The target was an HTH hxlR-type domain-containing protein from Streptomyces.

Target sequence: MRESIEKSPEYCAIETAMEVLGGRWKLAILKELLSGTQRFSELKRALPRVTQRMLTRQLRELEADALITRTVYREVPPRVEYSLTDAGRSLDAIADQLDTWGRWYRATHRGTVPEPDRGGGSEGAERDPVGAGDPRR

Starting minibinder sequence: GFSKEERKRIRKSIKEWVEYILYEKIDDEDDEEKFFSLLKKVLAKQYGIESEELIEKLKEIFRYYGEEEMIRRITNEILDYLDANQ

Structure prediction before any mutation:
């Protein structure tokens, strides 16, 4: 079976997780949504350094990966809300463990670790998301 | 003119429309053409506004301010226009 050579079910599970959750924003968004359903502006306020473009892209990727649901309510103006799916909610323990480890690491490596990210790339200006330095943003 | 409570209520409605268009209806926050195409329709239908002078002023704001300031200024310009034409 020639396809068995290229059909690699052995894709590293950690690599899959990193593809789905990678970057600084996705886990932060998921953690915010653990507190309940949120609107876009509420998520953006909770993540003050994220740009609108980046948040939109992250939300679309999370929706495409079935980690969140975007619900549009028929009212005027329309109300749009974001909430966790069961799969998204299942990441609670992982997010908690990463948060715990990050706080431990920061506390034990004083002066070598940037503050936790509360918004776009302040810890690394060269690592800012595309458009983070845009005056329009 | 509007009372303080009317201004607060109307400002919230306008801001929510601006945010809905910006965050939920366009893919790129820099897509001026699509943003104003939709905003013109909302202004006409929801508020009875058909003013090219207002639109041109709002385009200046869209081009020169970052997102949060742009939303605030556009919202306030539309509100002031409505209040003045009460």
């Amino acid at each position: 079976m020639r396809e068995s050579i290229e059909k690699s079910p052995e894709y590293c599970a950690i690599e899959t997780a990193m593809e789905v959750l990678g970057g600084r924003w996705k886990l932060a968004i998921l953690k915010e949504l653990l507190s309940g359903t949120q609107r876009f502006s509420e998520l953006k306020r909770a993540l003050p350094r994220v740009t609108q473009r980046m948040l939109t892209r992250q939300l679309r990727e999370l929706e495409a990966d079935a980690l969140i649901t975007r619900t549009v309510y028929r009212e005027v103006p329309p109300r749009v809300e974001y909430s966790l799916t069961d799969a998204g909610r299942s990441l609670d323990a992982i997010a908690d463990q990463l948060d715990t480890w990050g706080r431990w690491y920061r506390a034990t490596h004083r002066g070598t670790v940037p503050e936790p990210d509360r918004g776009g790339g302040s810890e690394g200006a060269e690592r800012d998301p595309v458009g983070a330095g845009d005056p329009r943003r | 003119g509007f009372s303080k409570e009317e201004r607060k209520r109307i400002r919230k409605s306008i801001k929510e429309w601006v945010e809905y268009i910006l965050y939920e209806k366009i893919d790129d926050e820099d897509d001026e053409e699509k943003f104003f195409s939709l905003l013109k329709k909302v202004l006409a239908k929801q508020y009875g506004i058909e003013s090219e002078e207002l639109i041109e002023k709002l385009k200046e704001i869209f081009r020169y301010y970052g997102e949060e300031e742009m939303i605030r200024r556009i919202t306030n310009e539309i509100l002031d226009y409505l209040d003045a034409n009460q």

Nothing was measured experimentally; all structures and effects on binding were computed.

The first design carried E24I; relative to the starting binder, predicted binding deteriorated sharply. In helix 1 of the binder, E24 had formed a salt bridge with target R70, hydrogen-bonded to target Y82 and rested against target V80. Isoleucine can make neither polar interaction, which may explain why the variant could not be placed reliably on the target.

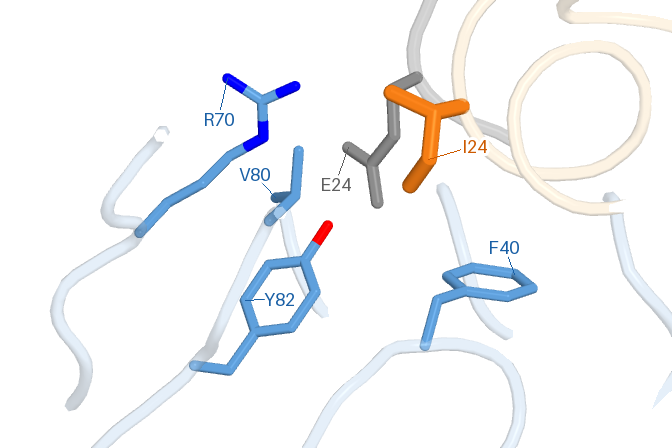
E24I, with the old side chain in gray, the new one in orange and target F40, R70, V80 and Y82 in blue. Here and below, any dashes link polar atoms that lie close in one sampled model; the text counts only contacts that most of the models share.

Once E16P was made, the modelled interaction remained about as strong as in the running best. This helix 1 position exchanged a salt bridge with target R39 for packing against target P77, while binder E29 gained a hydrogen bond to the backbone of target Q52. The gains may have offset the loss, and the substitution was not kept.

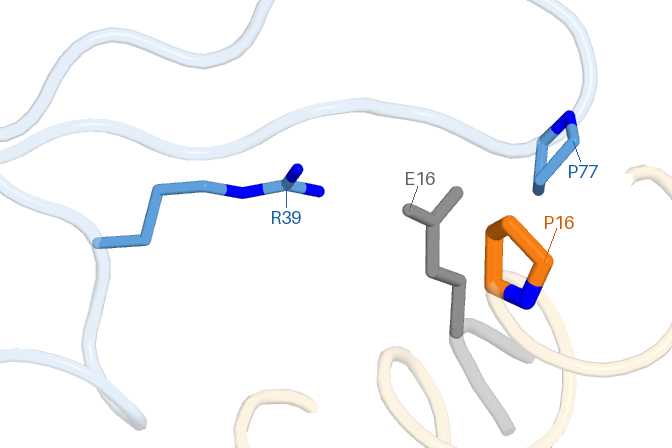
E16P with target R39 and P77.

For W17F, the result was a large loss of predicted binding. Binder W17, in helix 1, had lain against the target loop residues V76, P77 and P78, whereas phenylalanine gave no dependable binding mode. Its smaller ring probably covered too little of this nonpolar surface.

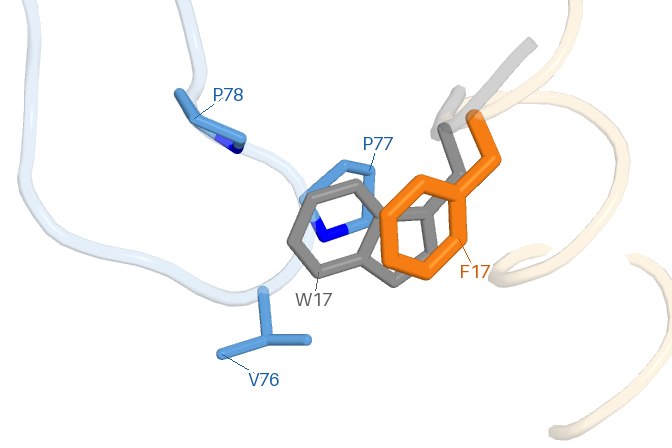
W17F with target V76, P77 and P78.

The next design carried Y20L; against the running best, computed binding fell steeply. Y20, one helical turn from W17 on the binder, had packed against target P78 and V80. With leucine the complex was uncertain, suggesting that hydrophobicity alone could not replace the broad tyrosine ring.

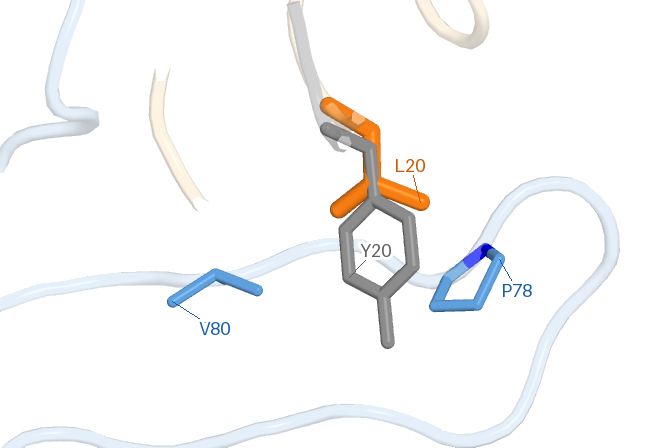
Y20L with target P78 and V80.

With E67A in place, the predicted interaction was strengthened. In binder helix 4, E67 had formed a salt bridge with target K44 and contacted target Q52. Alanine made no lasting contact, but the binder shifted and its D28 gained a salt bridge with target R53. Shortening the side chain may have allowed a better overall fit. This design became the running best.

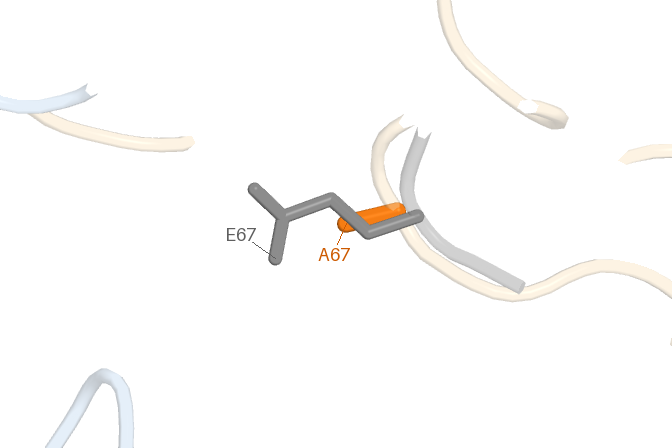
E67A, with the previous binder superimposed on the new pose.

The outcome for I26Y was weaker predicted binding. I26, in the binder loop after helix 1, had only grazed target Q52, and tyrosine found no stable partner. The binder moved, losing the salt bridge from its D28 to target R53 and the packing of its E29 against target Q52. The bulkier residue may have disturbed the seating of the loop.

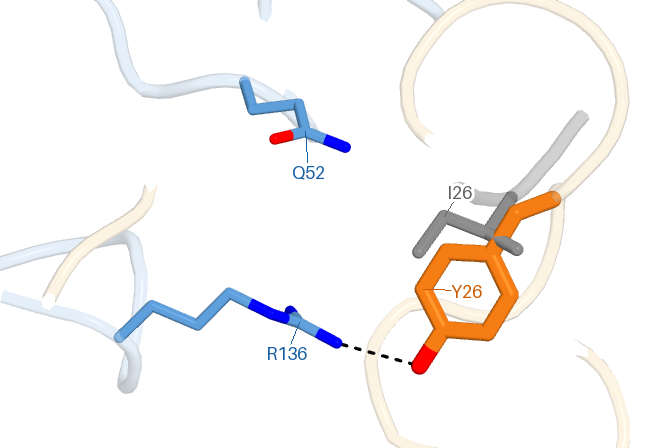
I26Y with target Q52 and R136.

Another design introduced E16M; relative to the running best, modelled binding deteriorated. In this background binder E16 already lay against target P77, and methionine did the same, although the pose shifted. The contacts did not explain the decline.

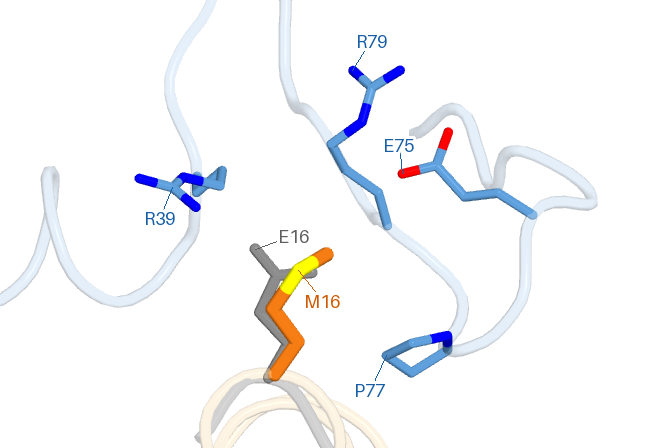
E16M with target R39, E75, P77 and R79.

Once Y23V was made, the computed interaction was severely undermined. Y23, in binder helix 1, had packed against target F40 and Q52. Valine is short and branched and probably could not span these residues; no reliable arrangement of the complex emerged.

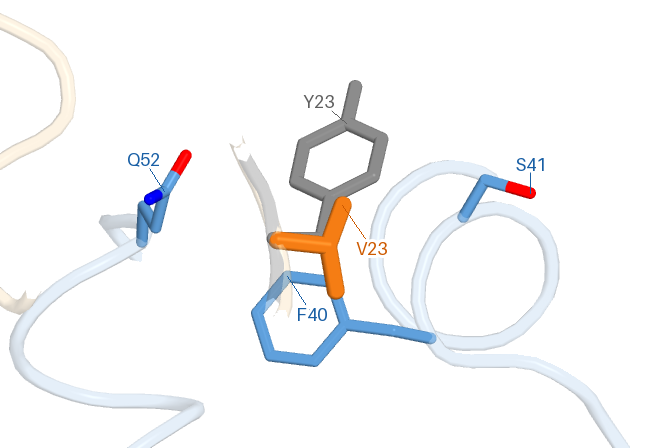
Y23V superimposed on the earlier design's pose, with target F40, S41 and Q52.

For E68R, the prediction was poorer binding. E68, in binder helix 4, had paired with target K44 in the starting design but had no persistent contact in the running best. Arginine lay near target R45 in a shifted pose, so repulsion between the positive charges was a plausible cause.

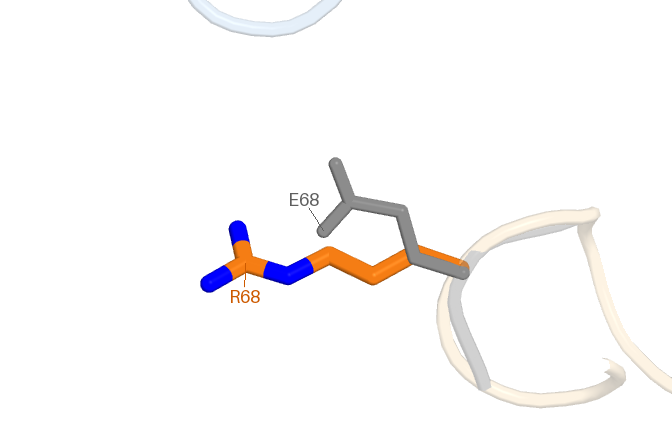
E68R, with the previous binder superimposed on the new pose.

The following design carried E29P; compared with the running best, predicted binding improved. In the binder loop, E29 had contacted target Q52, whereas proline packed against both Q52 and R53. The pose shifted, and binder D30 gained a salt bridge with target R53. Proline restricts the backbone and may have held the acidic loop in a shape suited to that arginine. E29P was carried forward with E67A.

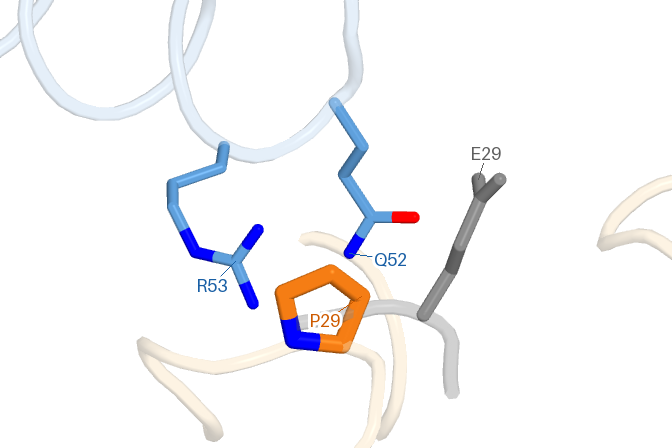
E29P with target Q52 and R53.

After Y23L was introduced, the modelled interaction was greatly weakened. Binder Y23 had by then contacted target S41 as well as F40 and Q52, and the leucine variant had no well-defined placement. Together with the valine result, this suggested that the site needed the reach or flat ring of tyrosine.

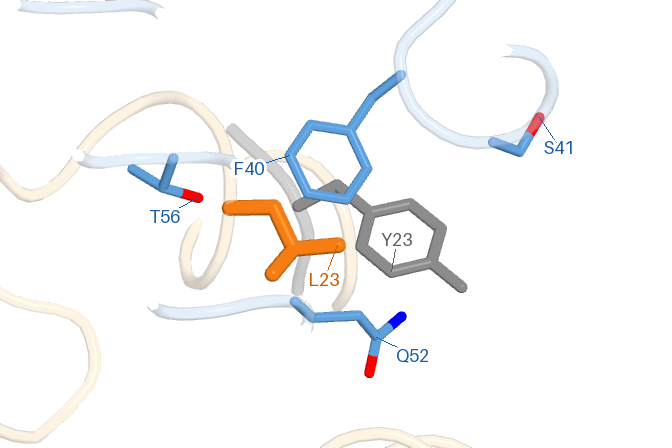
Y23L with target F40, S41, Q52 and T56.

The result for E24V was a steep drop in expected binding. Binder E24 had retained its salt bridge with target R70 and hydrogen bond to target Y82, while packing against both V80 and Y82. Valine, like isoleucine, left the binding mode unresolved, pointing to the carboxylate as the likely requirement.

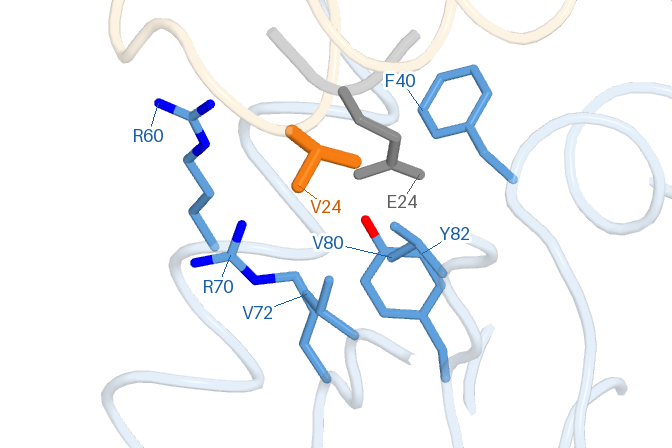
E24V with target F40, R60, R70, V72, V80 and Y82.

A further design carried Y20T; relative to the running best, computed binding deteriorated greatly. Binder Y20 had still covered target P78 and V80, and threonine yielded no trustworthy pose. A small polar side chain was probably a poor match for this nonpolar patch.

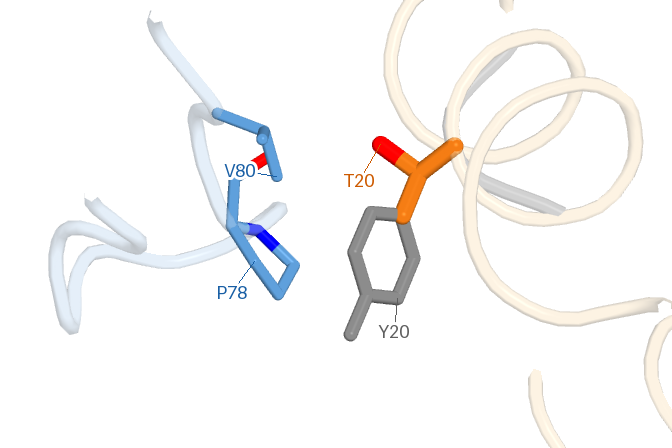
Y20T superimposed on the earlier design's pose, with target P78 and V80.

Once E5K was made, the predicted interaction was essentially preserved. Neither glutamate nor lysine at this early position in binder helix 1 engaged the target consistently, which probably explained why the charge reversal mattered little. The substitution was not retained.

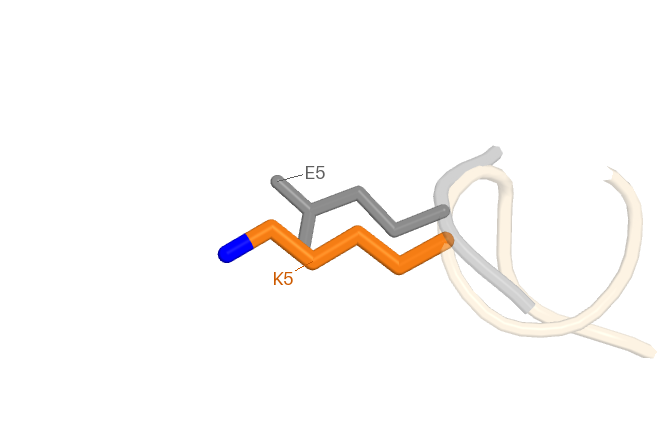
E5K on the binder.

For E16G, the outcome was improved predicted binding. Binder E16 had packed against target P77, which glycine only brushed. New contacts appeared elsewhere: a salt bridge between binder D30 and target R137, and a backbone hydrogen bond between binder R63 and target R136. Removing the side chain may have eased the fit, consistent with the lack of benefit from proline or methionine, although the local contacts did not establish this. The design became the running best.

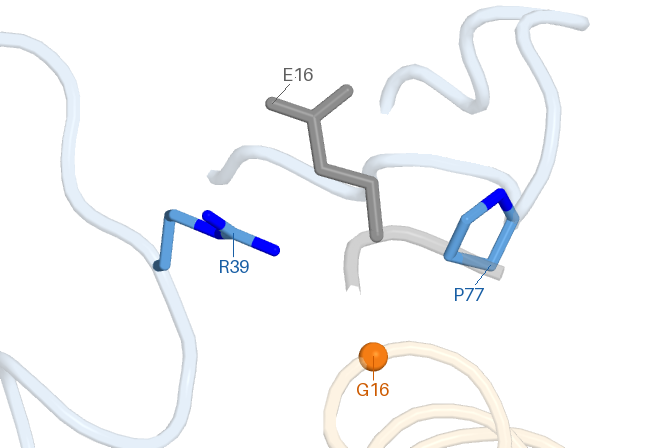
E16G with target R39 and P77.

The next design introduced Y20V; against the running best, modelled binding was far weaker. Binder Y20 had reached both P78 and V80 of the target, but valine reached only P78. Binder P29 and D30 also lost their contacts with target R137. As with leucine and threonine, a smaller side chain appeared unable to stand in for the ring.

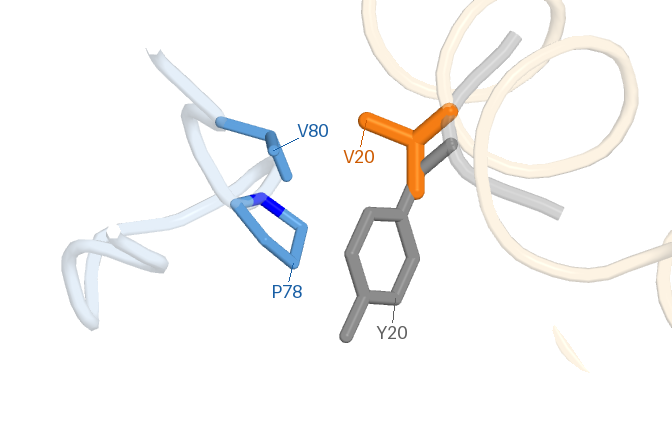
Y20V with target P78 and V80.

The best design overall combined E16G, E29P and E67A. It was predicted to bind far better than the starting design, and its interface was modelled with confidence.

Final minibinder sequence: GFSKEERKRIRKSIKGWVEYILYEKIDDPDDEEKFFSLLKKVLAKQYGIESEELIEKLKEIFRYYGAEEMIRRITNEILDYLDANQ

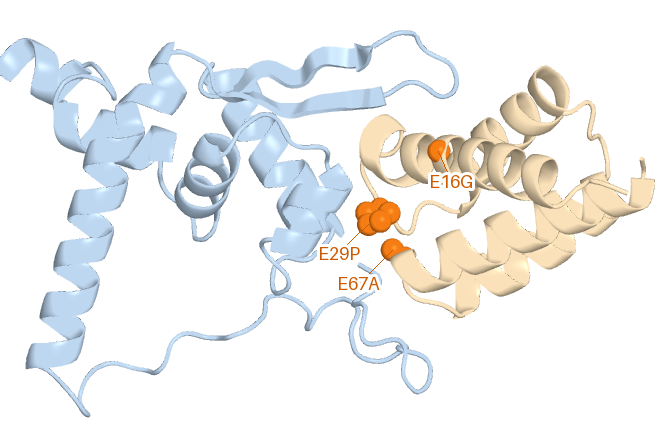
The final complex, with the target in pale blue, the binder in pale orange and the side chains that differ from the start as orange spheres.

Taken together, the predictions favored a binder anchored by helix 1. Large aromatic residues carried the packing: binder W17 against target V76, P77 and P78, binder Y20 against target P78 and V80, and binder Y23 against target F40 and Q52. Beside them, binder E24 supplied a carboxylate for target R70 and Y82. The following loop matched the target's arginines with acidic side chains, pairing binder D27 with target R60, D28 with R53, and D30 with R53 and R137. Proline was preferred to glutamate at binder position 29, while glycine at 16 and alanine at 67 were favored despite making little or no contact themselves.

The predictions argued most strongly against smaller side chains at binder positions 17, 20 and 23, and against branched nonpolar ones at 24. They also disfavored methionine at 16, a bulky tyrosine at 26, and arginine at 68, where it approached the positive charge of target R45.